The target is a bacterial acylphosphatase.

Target sequence: MPTRFEVSGLVQGVGYRYYVYRQAARLGVCGYVRNQPDGSVEVVAEGTPDALRELEDLLRRGPAHAQVIRVVRCPIEAVSVGADFRIEV

Starting binder sequence: NRLLKESKEVIKLIREEGKDNKELQKVRKLIKEIEKLMKEGKPKEALEKVREAVKALKKIENSPFMEDNNARDAFYAAGALLAEMKKELKNQ

Computed backbone of the complex, before any changes:
Amino acid sequence: MPTRFEVSGLVQGVGYRYYVYRQAARLGVCGYVRNQPDGSVEVVAEGTPDALRELEDLLRRGPAHAQVIRVVRCPIEAVSVGADFRIEV
Amino acid sequence: NRLLKESKEVIKLIREEGKDNKELQKVRKLIKEIEKLMKEGKPKEALEKVREAVKALKKIENSPFMEDNNARDAFYAAGALLAEMKKELKNQ
């Protein structure tokens, strides 16, 4: 039951992927974060409903140099995300 | 150790997305040295290397390298990790 978030704004080149990695690891969330060619950031996450809710709030805040305009939940095909959270390069 | 896992992710990010920047690769090597010194219980030496790594980051802060989004991501990730390492080392 992974959830996909699409994050738009000034979110690449500001340390966003590392910020997400740290928050997801703290929350016990599994999945990954990656930069997308259109300038957005993709986060695929699996965890408890409370952990995912907290993660979404943190995604809307972002790190100090980010300007997050929008965070959208998106449909995702069923794919196992594994046991850890990682940064995709 | 959580900080050790975090440093491995930053090292990977720098290796992949900062490979053409000499100062950022210097920071990657310094982070590995800091990890080693922390494991050896040498916090003063580790802190000295953190300061050296911060100096290396400052050399590229206003350079054309910062125009690339992936490179800037690696730069900011390195800065954030070094700040956490500094905090940990000062607490001993």

All structures and binding effects described here are computed estimates that experiments would have to confirm.

The first mutant is E16D/E17F. In the binder's helix 1, Glu16 and Glu17 both rest against the target's Val89, and Glu17 forms a salt bridge with the target's Arg17. The pair is predicted to reduce affinity. Phe17 still meets Val89 but cannot pair with arginine, and the shorter Asp16 only grazes Val89. Binder Lys12 and Asp73 also lose hydrogen bonds. The missing salt bridge is a plausible cause, though the edits are not separated.

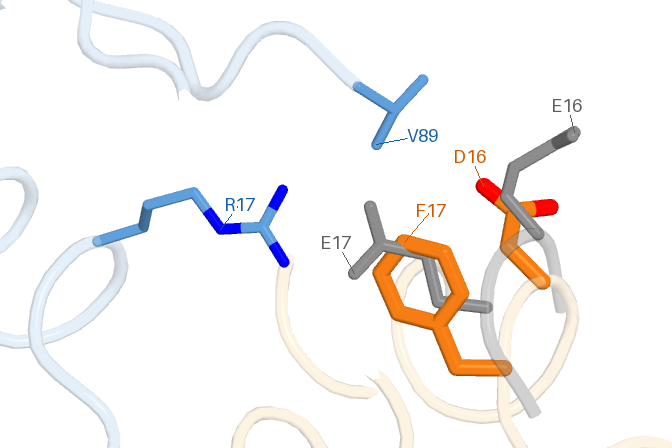
E16D/E17F near target Arg17 and Val89, with old side chains in gray, new ones in orange and target residues in blue. These views use one predicted model apiece and draw its polar contacts as dashes; the description keeps to bonds found in a majority of the models.

A77I changes a helix 4 alanine that lies against the target's Tyr18. On this prediction, binding would be about the same. Ile77 keeps that contact and reaches target Gly15, while binder Lys12 loses its hydrogen bond to the backbone of target Ile87. The site seems to accept a larger aliphatic group without rewarding it, and the parent sequence, the best design so far, is unchanged.

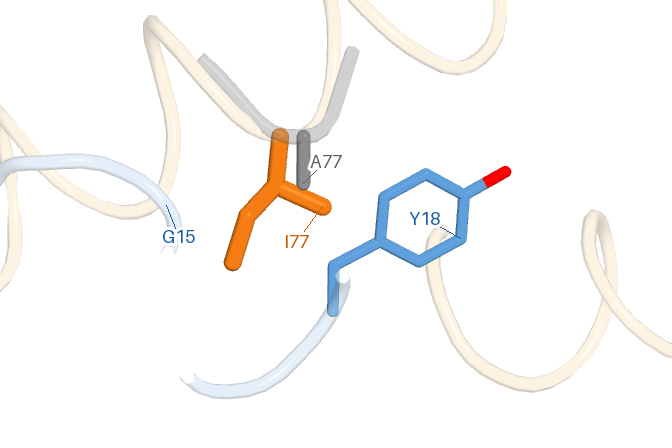
A77I with target Gly15 and Tyr18.

E6R/D73N alters both contacting helices. Binder Glu6 hydrogen-bonds to the target's Tyr18, touches Tyr21 and forms a salt bridge with Arg22. Binder Asp73 hydrogen-bonds to the target's Asn35 and the backbone of Gly13, Val14 and Gly15, and pairs with Arg17. The mutant is expected to weaken binding greatly. It cannot be placed reliably on the target, so its contacts are unknown. Each edit removes a negative charge facing an arginine, and either could be responsible.

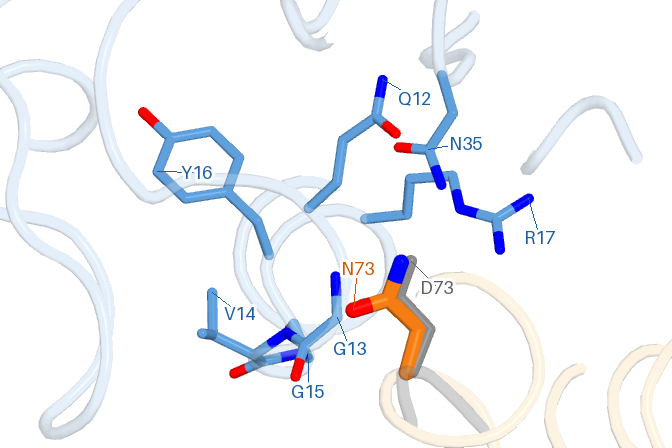
D73N, overlaid on the parent's pose, with target residues Gln12 to Arg17 and Asn35.

Next comes A77Y/E84D in helix 4, where Ala77 meets the target's Tyr18 and Glu84 just brushes its Arg22. The predicted outcome is a decline in binding. The modelled pose is too uncertain to give contacts. Tyrosine may be too bulky for a site that accepts isoleucine, but the shortened acid at 84 could also contribute.

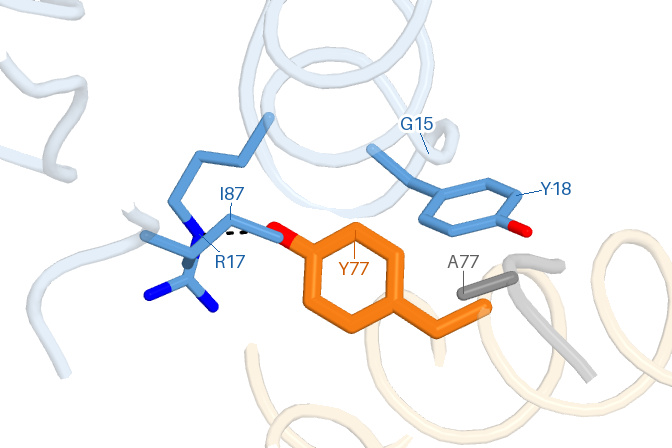
A77Y with target Gly15, Arg17, Tyr18 and Ile87.

A77D puts an acid in place of the same alanine beside target Tyr18. It is predicted to underperform the parent sequence. Asp77 still touches the ring, and binder Lys12 loses its bond to target Ile87, but that loss also occurs with isoleucine. A likelier explanation is the cost of stripping water from a carboxylate that gains no charged partner.

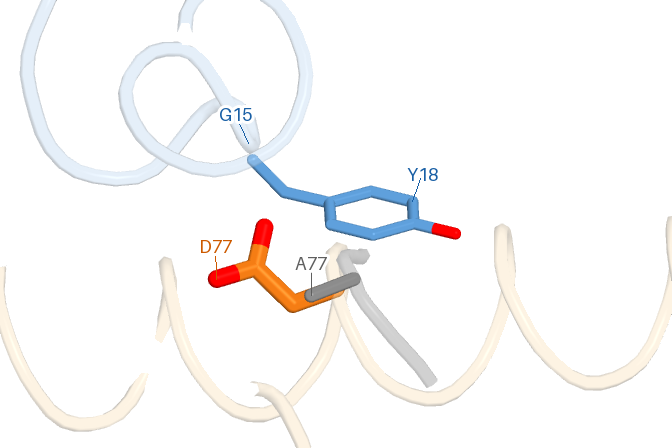
A77D with target Gly15 and Tyr18.

In A80K/L81F, the edited helix 4 residues are Ala80, which packs against target Tyr18, and Leu81, which only skims it. The resulting binder is predicted to be tighter than the parent sequence. Lys80 lies along Tyr18 and reaches target Arg22, despite their like charges, while Phe81 remains marginal. Lysine's long hydrocarbon stem may cover more of the ring, but neither edit is tested alone. Both enter the parent sequence.

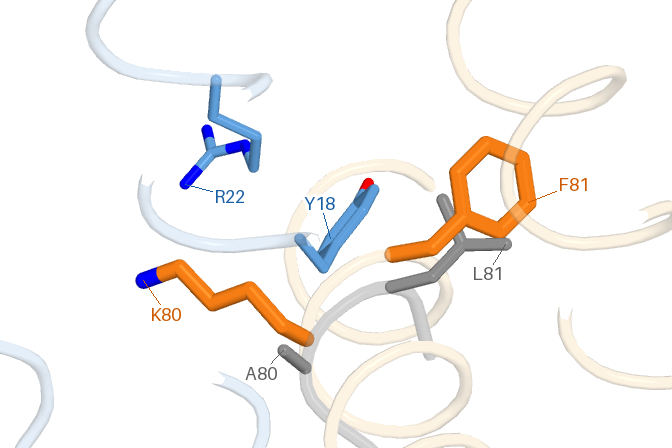
A80K/L81F with target Tyr18 and Arg22.

The next mutant is E6Y/G79K. In the updated parent, binder Glu6 simply rests on target Tyr21, and Gly79 in helix 4 has no lasting target contact. The pair is computed to be roughly affinity-neutral. Tyr6 spreads across the target's Tyr18, Tyr21 and Arg22, while Lys79 stays clear of the target. Broader contact does not necessarily pay, and neither edit is kept.

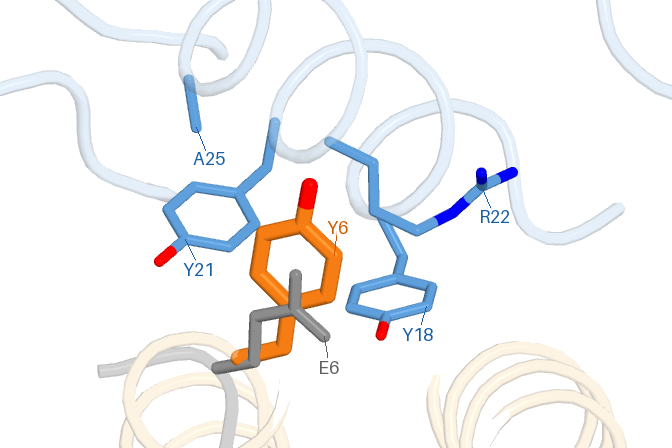
E6Y with target Tyr18, Tyr21, Arg22 and Ala25.

R2Y/R72Y replaces two binder arginines. Arg2 in helix 1 lightly touches target Arg22, and Arg72 in helix 4 lies against target Gly13 and hydrogen-bonds to its backbone. On this prediction, binding would be weaker. Tyr2 makes no stable contact, and Tyr72 covers Gly13 and Val14 without the hydrogen bond. Neighbouring binder Asp73 loses its bonds to target Gly13 and Asn35, suggesting that the ring disturbs the polar network at this loop, although R2Y may share the blame.

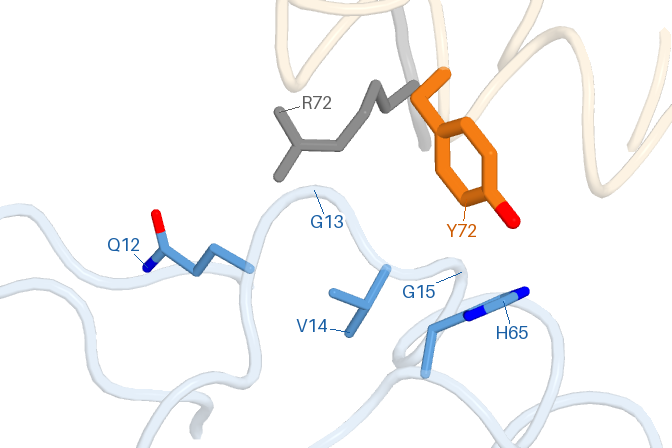
R72Y with target Gln12, Gly13, Val14, Gly15 and His65.

A56L changes an alanine in the binder's helix 3 that has no regular contact with the target. It is expected to leave binding essentially as is. Leu56 is equally uninvolved, which probably explains the result.

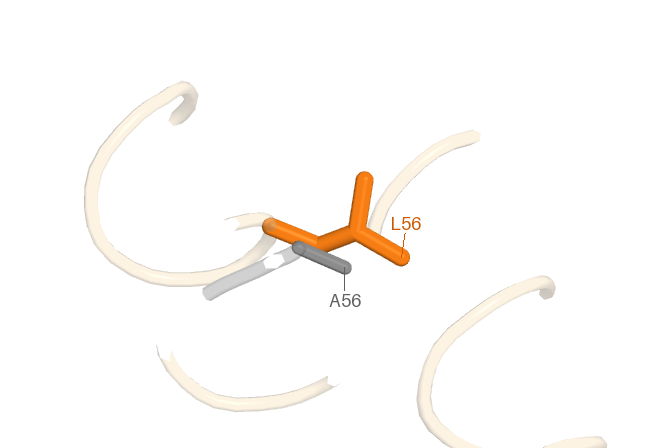
A56L, with no target residue near enough to be drawn.

K5Y/E84W introduces aromatic rings at binder Lys5, on the fringe of target Tyr21, and binder Glu84, on the fringe of target Arg22. The computed outcome is a decline in binding. Tyr5 hydrogen-bonds to the target's Asp84, and Trp84 settles against Arg22, while binder Lys80 loses touch with that arginine. Removing an acid near Arg22 may cost more than the rings supply, though the individual effects are unresolved.

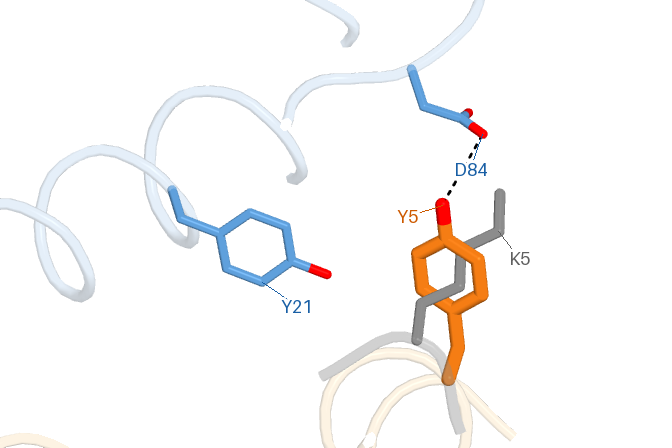
K5Y with target Tyr21 and Asp84.

K12R edits the helix 1 lysine that hydrogen-bonds to the backbone of target Ile87. It is predicted to roughly match the parent sequence. Arg12 preserves the bond but brings its positive charge near target Arg86. Either basic side chain can apparently serve as the donor, and lysine stays.

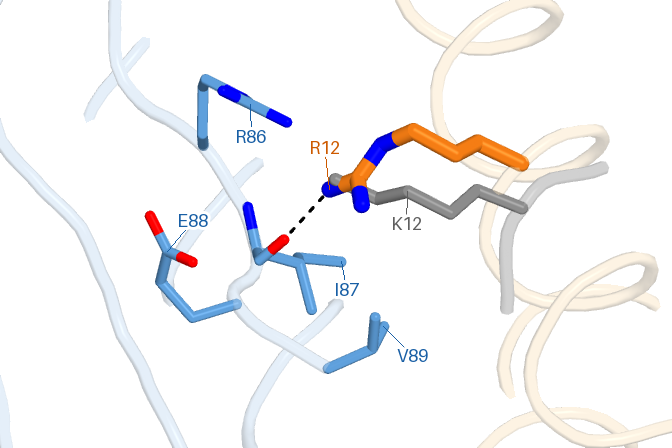
K12R with target Arg86, Ile87, Glu88 and Val89.

In R2Y/L13Y, binder Arg2 again starts at the edge of target Arg22, and Leu13 in helix 1 sits against target Ile87. This binder is predicted to be looser than the parent sequence. Tyr2 has no persistent contact. Tyr13 hydrogen-bonds to the target's Arg17 and touches Ile87 and Val89, but binder Lys12 loses its backbone bond. The ring may crowd this patch, although R2Y is common to this mutant and R2Y/R72Y and could account for both results.

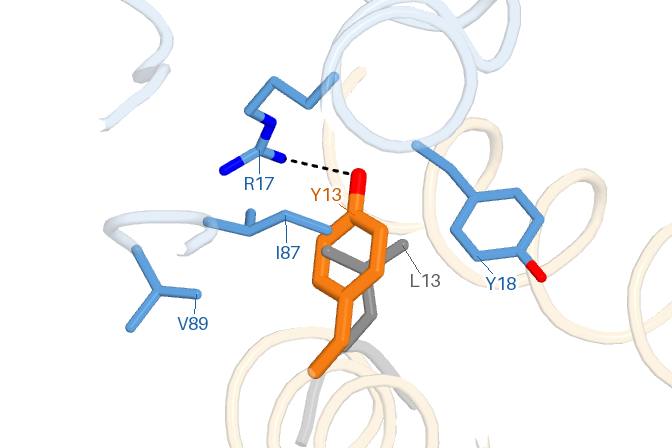
L13Y with target Arg17, Tyr18, Ile87 and Val89.

E9I/E16M replaces two helix 1 acids. Glu9 packs against target Tyr21 and hydrogen-bonds to the backbone of Ile87, while Glu16 touches target Val89. The combination is modelled as affinity-reducing. Ile9 contacts Tyr21 and Ile87, and Met16 keeps Val89, but the backbone bonds from binder positions 9 and 12 both disappear. Nonpolar packing seems a poor substitute, since backbone groups need polar partners when water is excluded.

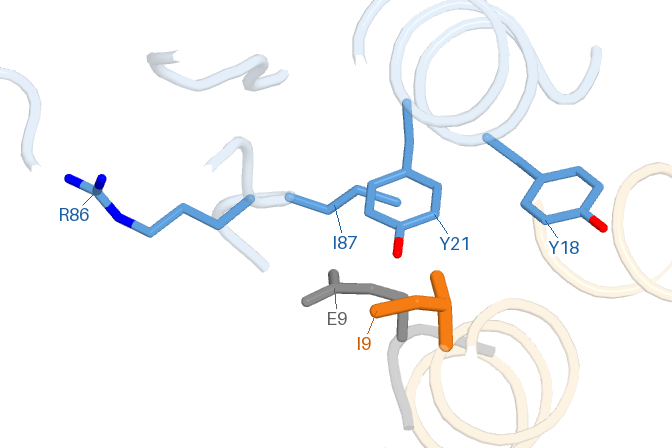
E9I with target Tyr18, Tyr21, Arg86 and Ile87.

E6D shortens the binder glutamate resting on target Tyr21 by one methylene. On this prediction, binding would be stronger. Asp6 keeps the packing, hydrogen-bonds to Tyr21 and forms a salt bridge with target Arg22. Binder Arg2 also gains a hydrogen bond to Tyr21, and binder Lys80 no longer crowds Arg22. The shorter acid appears to place its charge better for these neighbours. E6D joins the parent sequence.

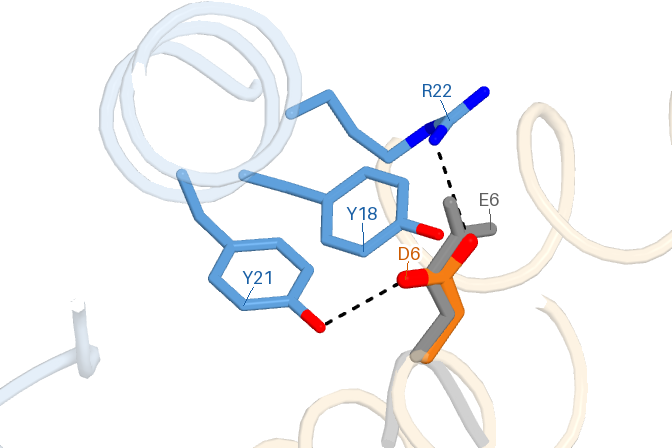
E6D with target Tyr18, Tyr21 and Arg22.

E84F replaces binder Glu84, which in the current parent forms a salt bridge with target Arg22. The edit is expected to weaken binding. Phe84 makes only glancing contact with the arginine. This single edit points to the value of the charge pair, and fits the earlier results with tryptophan and with aspartate, which may be too short here.

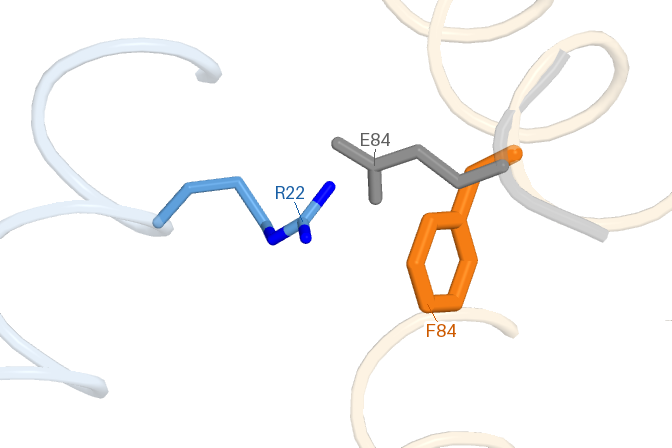
E84F with target Arg22.

D73S changes the binder aspartate that engages the target's Gly13 to Gly15 backbone, Arg17 and Asn35. The predicted outcome is a steep decline in binding. Ser73 retains only a hydrogen bond to Gly13. A loop presenting successive backbone NH groups beside an arginine is a natural site for an anion, and a neutral hydroxyl probably cannot satisfy it. The same reasoning fits the earlier mutant containing D73N.

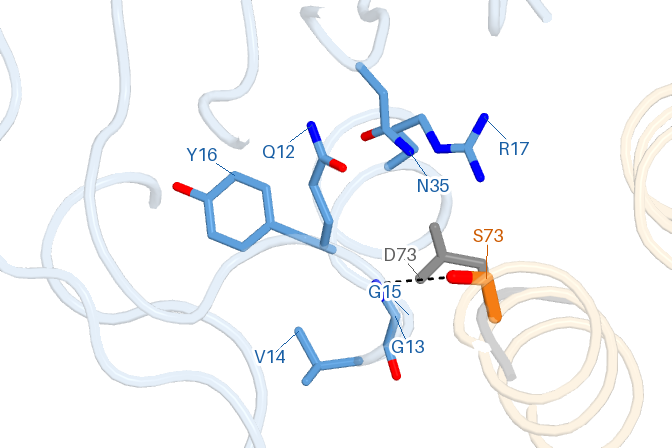
D73S with target residues Gln12 to Arg17 and Asn35.

N69D edits a helix 4 asparagine lying against target Gln12 and Gly13. It is predicted to perform about as well as the parent sequence. Asp69 keeps Gly13, loses Gln12 and finds no salt bridge. The loop's preference for negative charge thus seems local to binder position 73, and Asn69 stays.

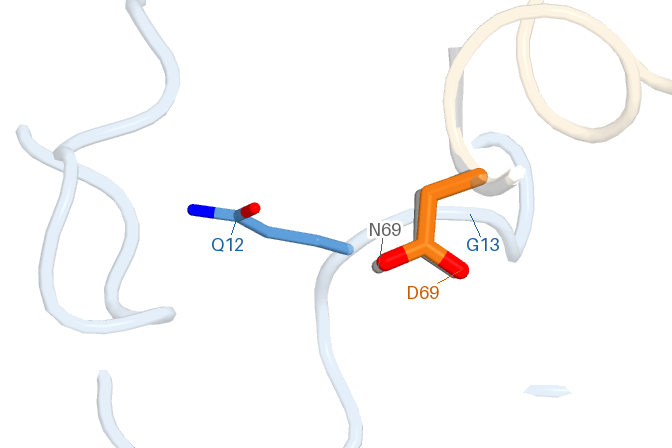
N69D with target Gln12 and Gly13.

In D6E/L13H, the outgoing binder residues are Asp6, bonded to target Tyr21 and Arg22, and Leu13, packed against target Ile87. The result is predicted to bind more loosely than the parent sequence. Glu6 keeps the salt bridge but trades Tyr21 for a hydrogen bond to target Tyr18, and binder Arg2 also lets go of Tyr21. His13 still touches Ile87. Reversing E6D could explain the decline, so the histidine's own effect is unknown.

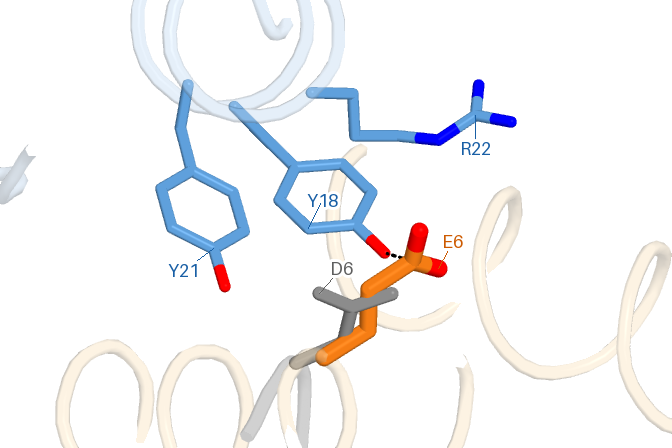
D6E with target Tyr18, Tyr21 and Arg22.

L13M changes only the binder leucine against target Ile87. It is predicted to be affinity-enhancing. Met13 has the same partner, while in helix 4 Asn70 gains a hydrogen bond to target Asn35 and Tyr76 gains contact with target Gly15. A flexible, unbranched side chain may let both helices settle better, though the local contacts alone do not explain the gain. The edit is kept.

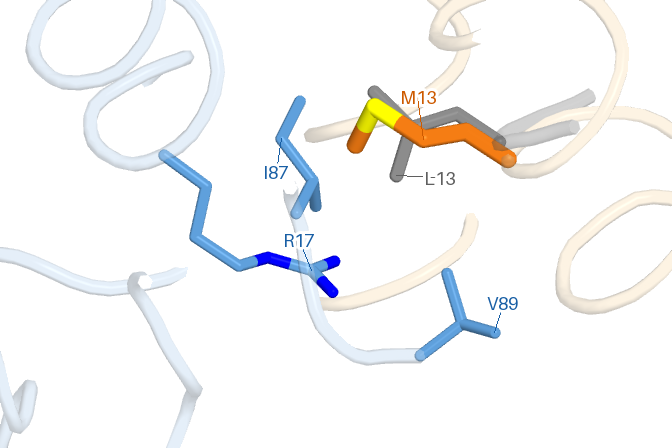
L13M with target Arg17, Ile87 and Val89.

The best design overall carries E6D/L13M/A80K/L81F. It has a confidently modelled interface and is predicted to bind far better than the starting binder.

Final binder sequence: NRLLKDSKEVIKMIREEGKDNKELQKVRKLIKEIEKLMKEGKPKEALEKVREAVKALKKIENSPFMEDNNARDAFYAAGKFLAEMKKELKNQ

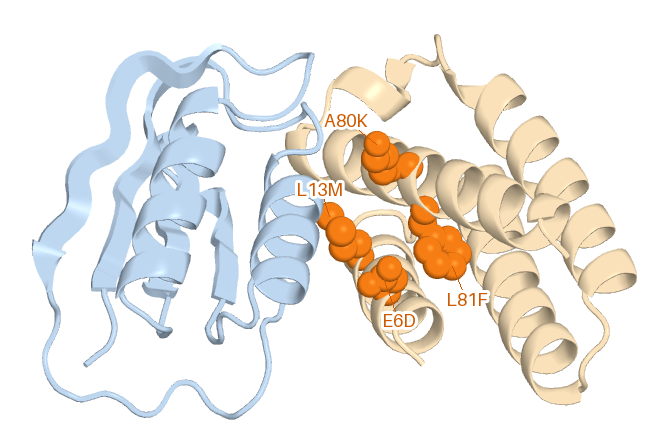
The final complex, with the target in pale blue, the binder in pale orange and side chains that differ from the start as orange spheres.

The predictions favor a binder that meets this target's arginines with well-placed acids. Foremost is binder Asp73, seated against the target's Gly13 to Gly15 loop, Arg17 and Asn35, with binder Asn70, Arg72 and Tyr76 around it. At target Arg22 they favor a short aspartate at binder position 6, which also bonds to Tyr21, and a glutamate at 84. Binder Glu17, paired with target Arg17, appears worth retaining, though it is never edited alone.

Against target Tyr18, the models favor nonpolar surface: binder Val10, alanine or isoleucine at 77, and the stem of Lys80, which is supported only together with Phe81. Near target Ile87, they favor methionine at binder position 13, flanked by Glu9 and a lysine or arginine at 12 that can bond to the backbone.

The changes to avoid, on these predictions, are removing the charge at binder position 73 or 84 and placing an acid at 77. Aromatic edits at 2, 5, 13, 17, 72 and 77 also call for caution, although each appears only in a double mutant. Added bulk and extra contacts are not enough by themselves to improve predicted binding.